# Antibody variants against an HTH cro/C1-type domain-containing protein

The target was an HTH cro/C1-type domain-containing protein.

Target sequence: MKNKVRELRQAANMTQQQLAELVYVSSRTIISLEKGQYNPSLLLAYRIACVFGTTVENLYCLAENKALEDQQYEDLQ

Starting antibody Fv, with each chain numbered sequentially: VH: QVQLQQSGPRLVRPSQTLSLTCAISGDSITNKMVFWSWIRQSPSRGLEWLGRTRLIKYSVNYYAVSVKSRITVNPDTSRNQFTLQLNSVTPEDTALYYCAREDILPPGSRKTGYWGQGTLVTVSS VL: QSALTQPASVSGSPGQSITISCTGTSSNIGNHDYVSWYQQHPDKAPKVLLYDVSKRASGVSSRFSGSKSGNTASLTISGLQAEDQADYHCSSEPEITTVVFGGGTKLTVL

The predicted pose of the binder on its target:
Amino acid sequence: MKNKVRELRQAANMTQQQLAELVYVSSRTIISLEKGQYNPSLLLAYRIACVFGTTVENLYCLAENKALEDQQYEDLQ
Amino acid sequence: QVQLQQSGPRLVRPSQTLSLTCAISGDSITNKMVFWSWIRQSPSRGLEWLGRTRLIKYSVNYYAVSVKSRITVNPDTSRNQFTLQLNSVTPEDTALYYCAREDILPPGSRKTGYWGQGTLVTVSS
Amino acid sequence: QSALTQPASVSGSPGQSITISCTGTSSNIGNHDYVSWYQQHPDKAPKVLLYDVSKRASGVSSRFSGSKSGNTASLTISGLQAEDQADYHCSSEPEITTVVFGGGTKLTVL
Repeated sequence: MKNKVRELRQAANMTQQQLAELVYVSSRTIISLEKGQYNPSLLLAYRIACVFGTTVENLYCLAENKALEDQQYEDLQ
Repeated sequence: QVQLQQSGPRLVRPSQTLSLTCAISGDSITNKMVFWSWIRQSPSRGLEWLGRTRLIKYSVNYYAVSVKSRITVNPDTSRNQFTLQLNSVTPEDTALYYCAREDILPPGSRKTGYWGQGTLVTVSS
Repeated sequence: QSALTQPASVSGSPGQSITISCTGTSSNIGNHDYVSWYQQHPDKAPKVLLYDVSKRASGVSSRFSGSKSGNTASLTISGLQAEDQADYHCSSEPEITTVVFGGGTKLTVL
């Protein structure tokens, strides 16, 4: 899932380990979600958004991700 | 009642560092529902947002692209204040500098309702 | 230069309505609603009037209203009063890393 976690973390000069501490996960979890290889729980996404002072919708590009998924469902018809 | 009181020198020589302080009363620098920011104003550039800081356990800092190579905003929990440092100033950095509190409001909006009194900083020989 | 374009000045008579425009791009105005308006009297700090395009800050008169269409946000002041004479600024937050302002508009009440 496309997201801005890496961008906003790097802009804040925060390490992956520091972010992981703030949201109660391992740094491996942060690495995986930054690569788009892991879809977080709703509460984890919200905790990360709260750290950066933004929304889940903005952090996880939800409009774009939904549009891509909608196209995939339409293509299966 | 939230109040922001600014302090710092009014004259800075070119190539030196501009340093300003914003003391907070009626709130805490560690308030997790806000950002603390610096904005400047000049006749030629109007209002210009410089950056923001948020201190939860680690500082979360975002800086305007135009100044990000020269700017540092530092929270200070012991004095309940935050500072602006702007390096390598030129006369183009002459401006009225404001500190402000930016409220973080669901669903992600900002309301900048508390401003310091302003500090006019002149960069000149 | 300002990322958002405002008219340099507008004027109106007491009791009339006036509108101040703020034009940007799709990325900084059109595709989101993070637009604010500020009033600034001489020698004073800016005072927030509106945020999220149309939401009034606490204590702000209902004479101030906001809207957005396409890439243009608008501040409307109805029932114009002498004390409304001030500078007015729009701002946008297209990303959490970026706040941009318009060049400002001087309102004269004649």

Nothing here was measured; all structures and binding outcomes are a model's predictions.

## 1. Heavy-chain p.Asn61Tyr

With p.Asn61Tyr in place, the antibody was predicted to bind worse than the starting design, which remained the parent sequence. Heavy-chain Asn61, in CDR-H2, had only grazed target Ala11 and Ala12. The variant could not be placed reliably on the target, so contacts offered no explanation.

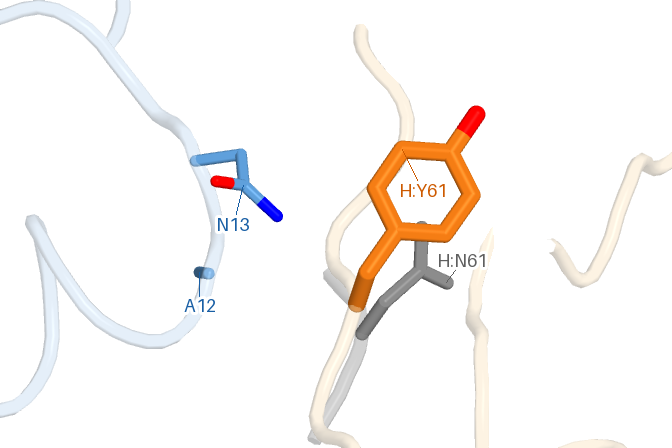
Heavy-chain p.Asn61Tyr, with the old side chain in gray, the new one in orange, and target Ala12 and Asn13 in blue. Throughout, dashed lines are the polar contacts of just the one model drawn; only those that persist from model to model count as bonds in the text.

## 2. Heavy-chain p.Phe35Tyr

Modelled binding of the p.Phe35Tyr variant was far stronger than that of the parent sequence. In CDR-H1, phenylalanine had rested against target Gly53; tyrosine instead hydrogen-bonded to the backbone of target Phe52. The added hydroxyl probably accounted for the gain, which came although heavy-chain Arg110 lost its hydrogen bond to the target's Gly53 backbone. This variant became the parent sequence.

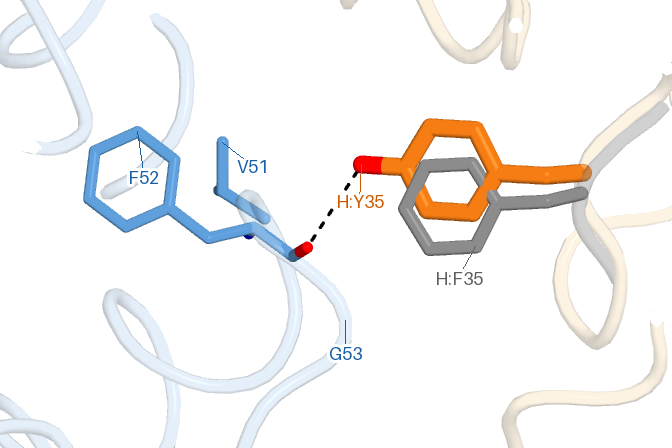
Heavy-chain p.Phe35Tyr beside target Val51, Phe52 and Gly53.

## 3. Heavy-chain p.Tyr35Asp

Compared with the parent sequence, p.Tyr35Asp was predicted to reduce affinity. The hydrogen bond to target Phe52 disappeared, and aspartate found no lasting contact, presumably because it is short and cannot normally donate a hydrogen bond. Heavy-chain Arg110 regained its backbone bond and light-chain Ile96 met target Phe52 and Thr54, but these did not compensate. Tyrosine stayed.

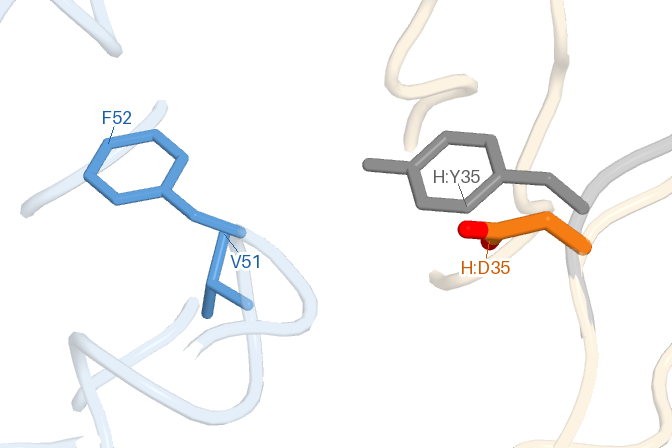
Heavy-chain p.Tyr35Asp with target Val51 and Phe52.

## 4. Heavy-chain p.Arg110Thr

The p.Arg110Thr variant was expected to bind less tightly than the parent sequence and was dropped. This CDR-H3 arginine had merely brushed target Gly53 and Thr54, and threonine held no stable contact. New contacts formed elsewhere with target Gly53 and Thr55, but heavy-chain Lys57 lost its salt bridge to target Glu21, so the cost may have been indirect.

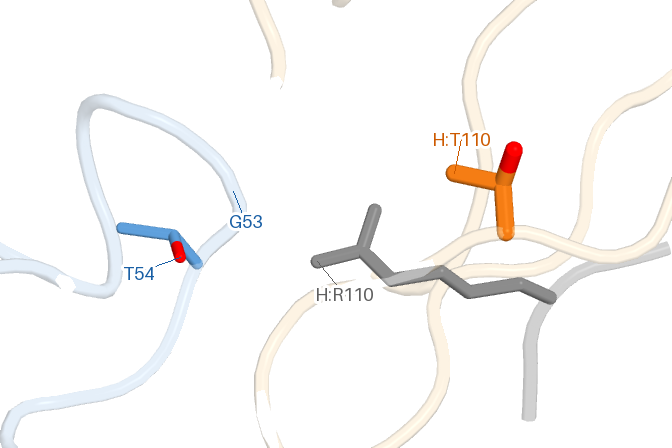
Heavy-chain p.Arg110Thr near target Gly53 and Thr54.

## 5. Heavy-chain p.Arg54His

Between p.Arg54His and the parent sequence, predicted binding favored the parent sequence by a wide margin. Heavy-chain Arg54, in CDR-H2, had hydrogen-bonded to the backbone of target Cys50 and Val51. Histidine may lack the reach to do so, although the variant gave no trustworthy structure in which to check. Arginine was retained.

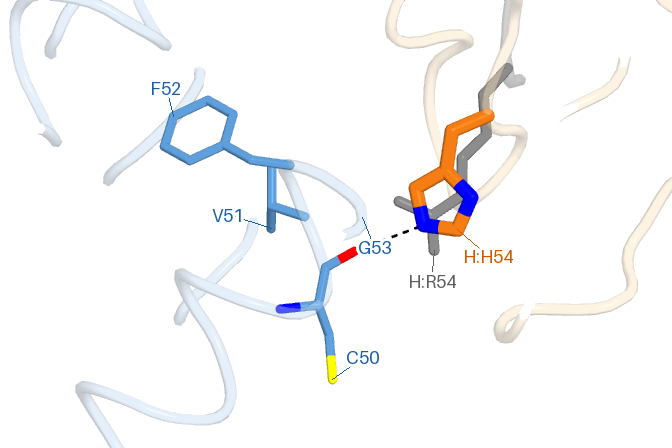
Heavy-chain p.Arg54His with the target stretch from Cys50 to Gly53.

## 6. Heavy-chain p.Lys57Phe

The computed effect of p.Lys57Phe was a reduction in binding, leaving the parent sequence unchanged. Both side chains at this CDR-H2 position lay against target Leu22, but only lysine formed a salt bridge with target Glu21. Hydrophobic contact apparently could not replace the charge pair, even with the backbone bond from heavy-chain Arg110 restored.

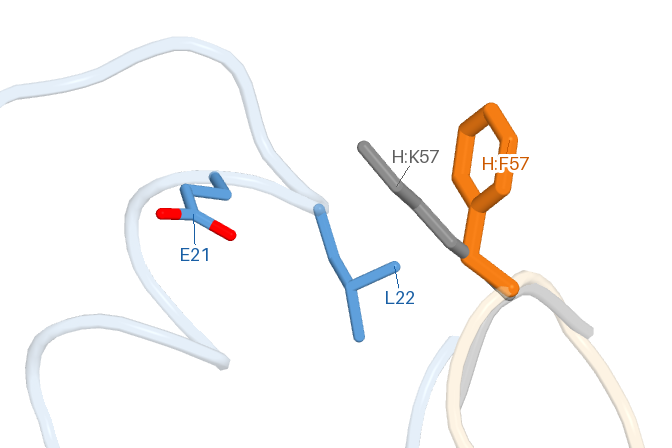
Heavy-chain p.Lys57Phe beside target Glu21 and Leu22.

## 7. Heavy-chain p.Tyr58His

Carrying p.Tyr58His, the antibody was predicted to bind far worse than the parent sequence. Histidine preserved this CDR-H2 position's packing against target Gln18 and Leu22 but lost the hydrogen bond to target Glu21. The neighboring salt bridge from heavy-chain Lys57 also broke, while heavy-chain Arg110 recovered its backbone bond. Releasing the target glutamate was the likely cost, and tyrosine was kept.

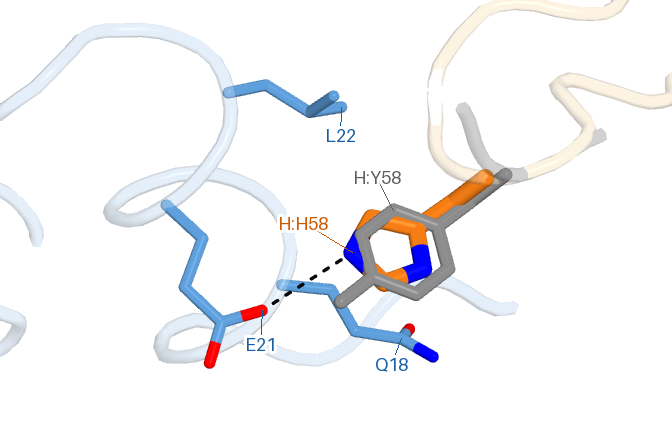
Heavy-chain p.Tyr58His with target Gln18, Glu21 and Leu22.

## 8. Heavy-chain p.Lys57Tyr/p.Tyr58Arg/p.Arg110His and light-chain p.Glu95Gln

Modelled binding with these four replacements was far weaker than that of the parent sequence, and none was kept. Previously, heavy-chain Lys57 and Tyr58 had held target Glu21, heavy-chain Arg110 had skimmed the surface, and light-chain Glu95 in CDR-L3 had formed a salt bridge with target Lys4. No dependable binding arrangement emerged. Disrupted bonds to target Glu21 would fit the earlier variants, but no single replacement could be blamed.

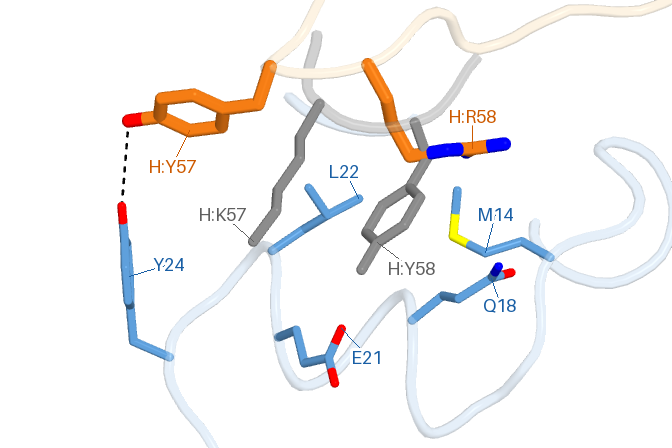
Heavy-chain p.Lys57Tyr/p.Tyr58Arg with target Met14, Gln18, Glu21, Leu22 and Tyr24.

## 9. Light-chain p.Ile96Val

Relative to the parent sequence, p.Ile96Val was predicted to enhance affinity, and it was carried forward. Valine, one carbon smaller, preserved the hydrophobic contact between CDR-L3 and target Leu8. Heavy-chain Arg110 again bonded to the backbone of target Gly53, but that had also happened in poorer variants, so the contacts did not fully explain the gain.

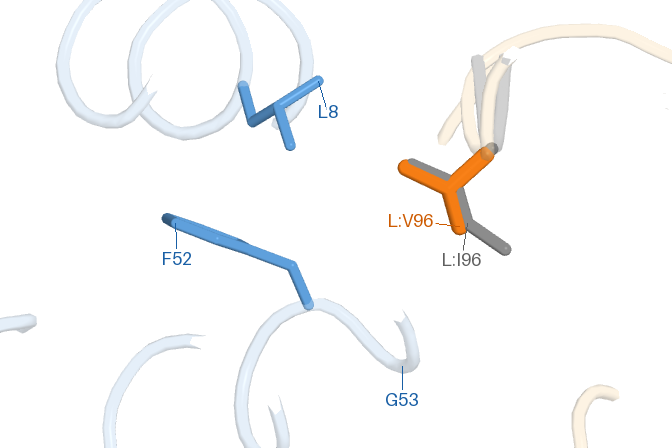
Light-chain p.Ile96Val near target Leu8, Phe52 and Gly53.

## 10. Heavy-chain p.Arg54Ala

The p.Arg54Ala variant was expected to bind less strongly than the parent sequence and was set aside. Alanine's methyl group cannot form hydrogen bonds, and those to the backbone of target Cys50 and Val51 vanished. That loss seemingly outweighed new packing between heavy-chain Ile56 and target Leu22.

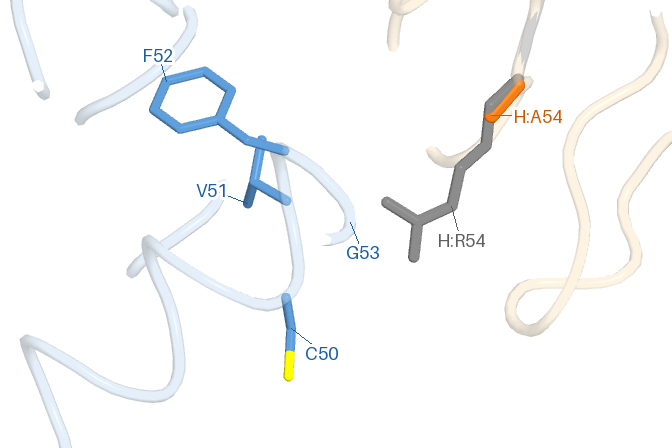
Heavy-chain p.Arg54Ala with target Cys50, Val51, Phe52 and Gly53.

## 11. Heavy-chain p.Ile56Leu/p.Arg110Leu and light-chain p.Asn31Asp/p.Glu95Ser

Against this combination, the parent sequence held the advantage in predicted binding and kept its place. Heavy-chain Leu56, in CDR-H2, touched target Leu22 as well as Val51, while heavy-chain Lys57 slipped off that target leucine. Heavy-chain Leu110 lost the bond to target Gly53, and light-chain position 31, in CDR-L1, made no persistent contact in either form.

Light-chain Ser95 gave up glutamate's salt bridge to target Lys4, packing against target Leu8 and hydrogen bond to target Asn58, though it also removed a like charge near target Glu7. Lost polar contacts may have driven the decline, but the replacements were not separated.

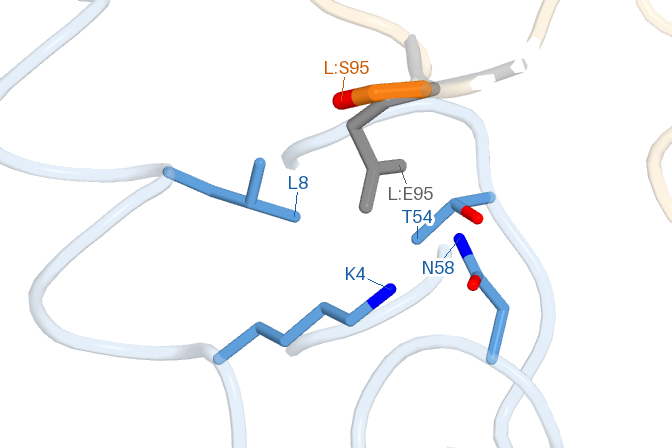
Light-chain p.Glu95Ser with target Lys4, Leu8, Thr54 and Asn58.

## 12. Heavy-chain p.Tyr35Asn/p.Arg54Asn/p.Pro107Ala and light-chain p.Glu95Val

Judged against the parent sequence, the computed effect of this set was a large reduction in binding, and it was discarded. The heavy-chain asparagines lost the hydrogen bonds to the backbone of target Cys50, Val51 and Phe52. Heavy-chain Ala107, in CDR-H3, scarcely reached target Thr55, where proline had rested, and light-chain Val95 kept none of glutamate's contacts. Earlier single replacements suggested that the missing backbone bonds contributed.

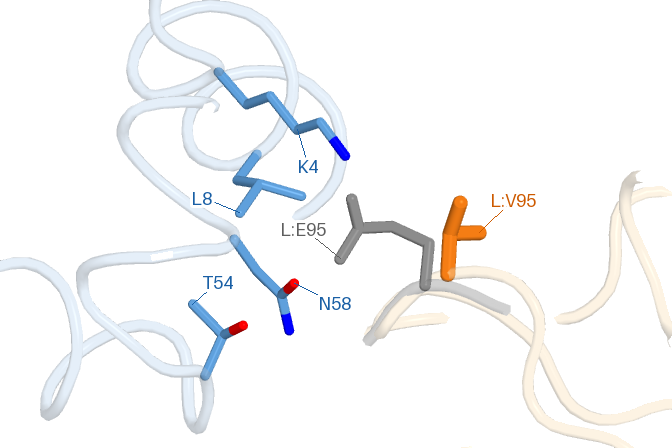
Light-chain p.Glu95Val with target Lys4, Leu8, Thr54 and Asn58.

## 13. Heavy-chain p.Pro107Ser

With p.Pro107Ser in place, the antibody was predicted to bind better, and this variant became the parent sequence. Serine made only glancing contact with target Thr55, less than proline had, while heavy-chain Ile56 gained packing against target Leu22. Removing proline's rigid ring may have let the loop settle differently, but the local contacts did not explain the improvement.

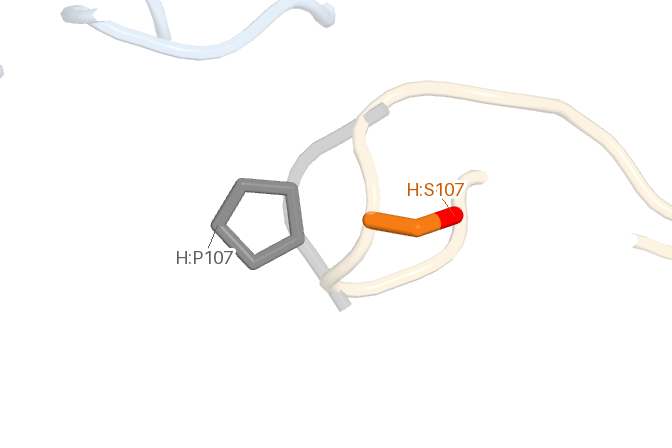
Heavy-chain p.Pro107Ser, with the previous antibody overlaid on the new pose.

## 14. Heavy-chain p.Met33Asp/p.Arg54Lys/p.Ile56Leu/p.Ile104Thr

Modelled binding of this variant was stronger than that of the parent sequence, and all four replacements were adopted. Heavy-chain Lys54, a long, positive donor like arginine, kept the backbone bonds to target Cys50 and Val51. Heavy-chain Leu56 still lay against target Leu22 and Val51, and heavy-chain Thr104, in CDR-H3, against target Gly53. Heavy-chain position 33, in CDR-H1, had no stable contact before or after. The only addition was packing between heavy-chain Tyr58 and target Glu21, and no individual replacement could take the credit.

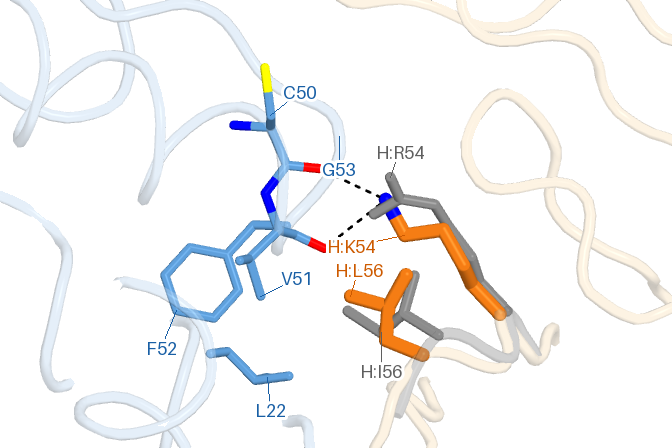
Heavy-chain p.Arg54Lys/p.Ile56Leu with target Leu22 and Cys50 through Gly53.

## 15. Light-chain p.Glu95Gln

Compared with the parent sequence, p.Glu95Gln was predicted to leave affinity about the same, so glutamate stayed. Glutamine lost the contacts with target Lys4, Leu8 and Asn58, but also removed the negative charge near target Glu7. Attraction and repulsion may have roughly cancelled here.

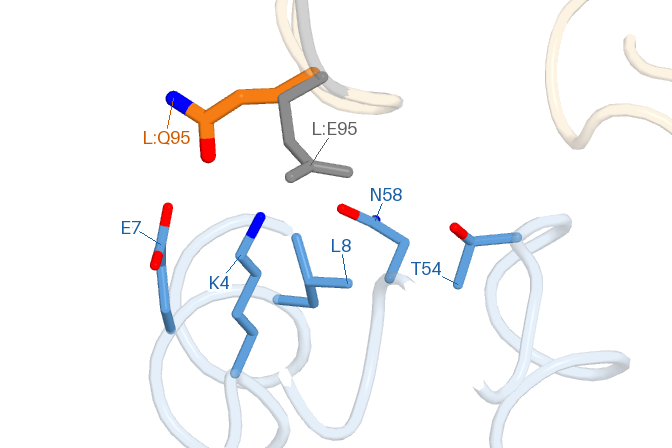
Light-chain p.Glu95Gln with target Lys4, Glu7, Leu8, Thr54 and Asn58.

## What this target wants from a binder

Variant 14 was the best overall, with predicted binding far better than the start and a confidently modelled interface. It carried heavy-chain p.Met33Asp/p.Phe35Tyr/p.Arg54Lys/p.Ile56Leu/p.Ile104Thr/p.Pro107Ser and light-chain p.Ile96Val.

Final sequence: VH: QVQLQQSGPRLVRPSQTLSLTCAISGDSITNKDVYWSWIRQSPSRGLEWLGRTKLLKYSVNYYAVSVKSRITVNPDTSRNQFTLQLNSVTPEDTALYYCAREDTLPSGSRKTGYWGQGTLVTVSS VL: QSALTQPASVSGSPGQSITISCTGTSSNIGNHDYVSWYQQHPDKAPKVLLYDVSKRASGVSSRFSGSKSGNTASLTISGLQAEDQADYHCSSEPEVTTVVFGGGTKLTVL

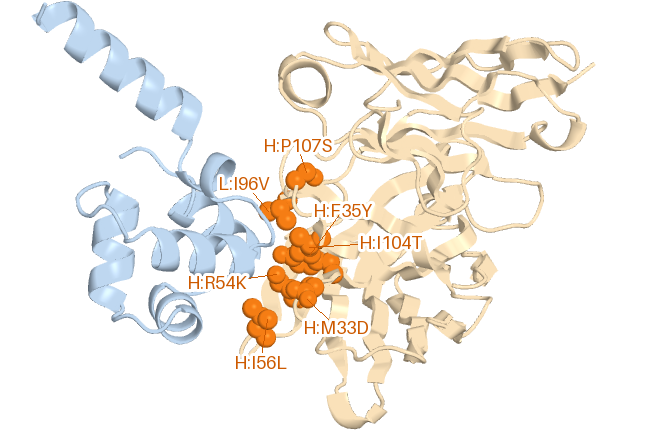
The final complex, with the target in pale blue, the antibody in pale orange, and side chains that differ from the start as orange spheres.

The predictions favored hydrogen-bond donors that reach the target backbone from Cys50 to Gly53: on the heavy chain, tyrosine at 35, lysine or arginine at 54, and arginine at 110. They also favored holding target Glu21 with both the charge of heavy-chain Lys57 and the hydroxyl of heavy-chain Tyr58.

Around these polar anchors, heavy-chain leucine or isoleucine at 56 covered target Leu22 and Val51, and light-chain Val96 suited target Leu8. Heavy-chain framework Tyr62, never varied, bonded to the backbone of target Leu8 and rested on target Ala11 and Ala12. Serine was preferred to proline at heavy-chain 107, while the salt bridge from light-chain Glu95 appeared dispensable.

Above all, the predictions argued against shorter side chains at heavy-chain 35, 54 and 110, and against replacements that keep hydrophobic packing but let go of target Glu21.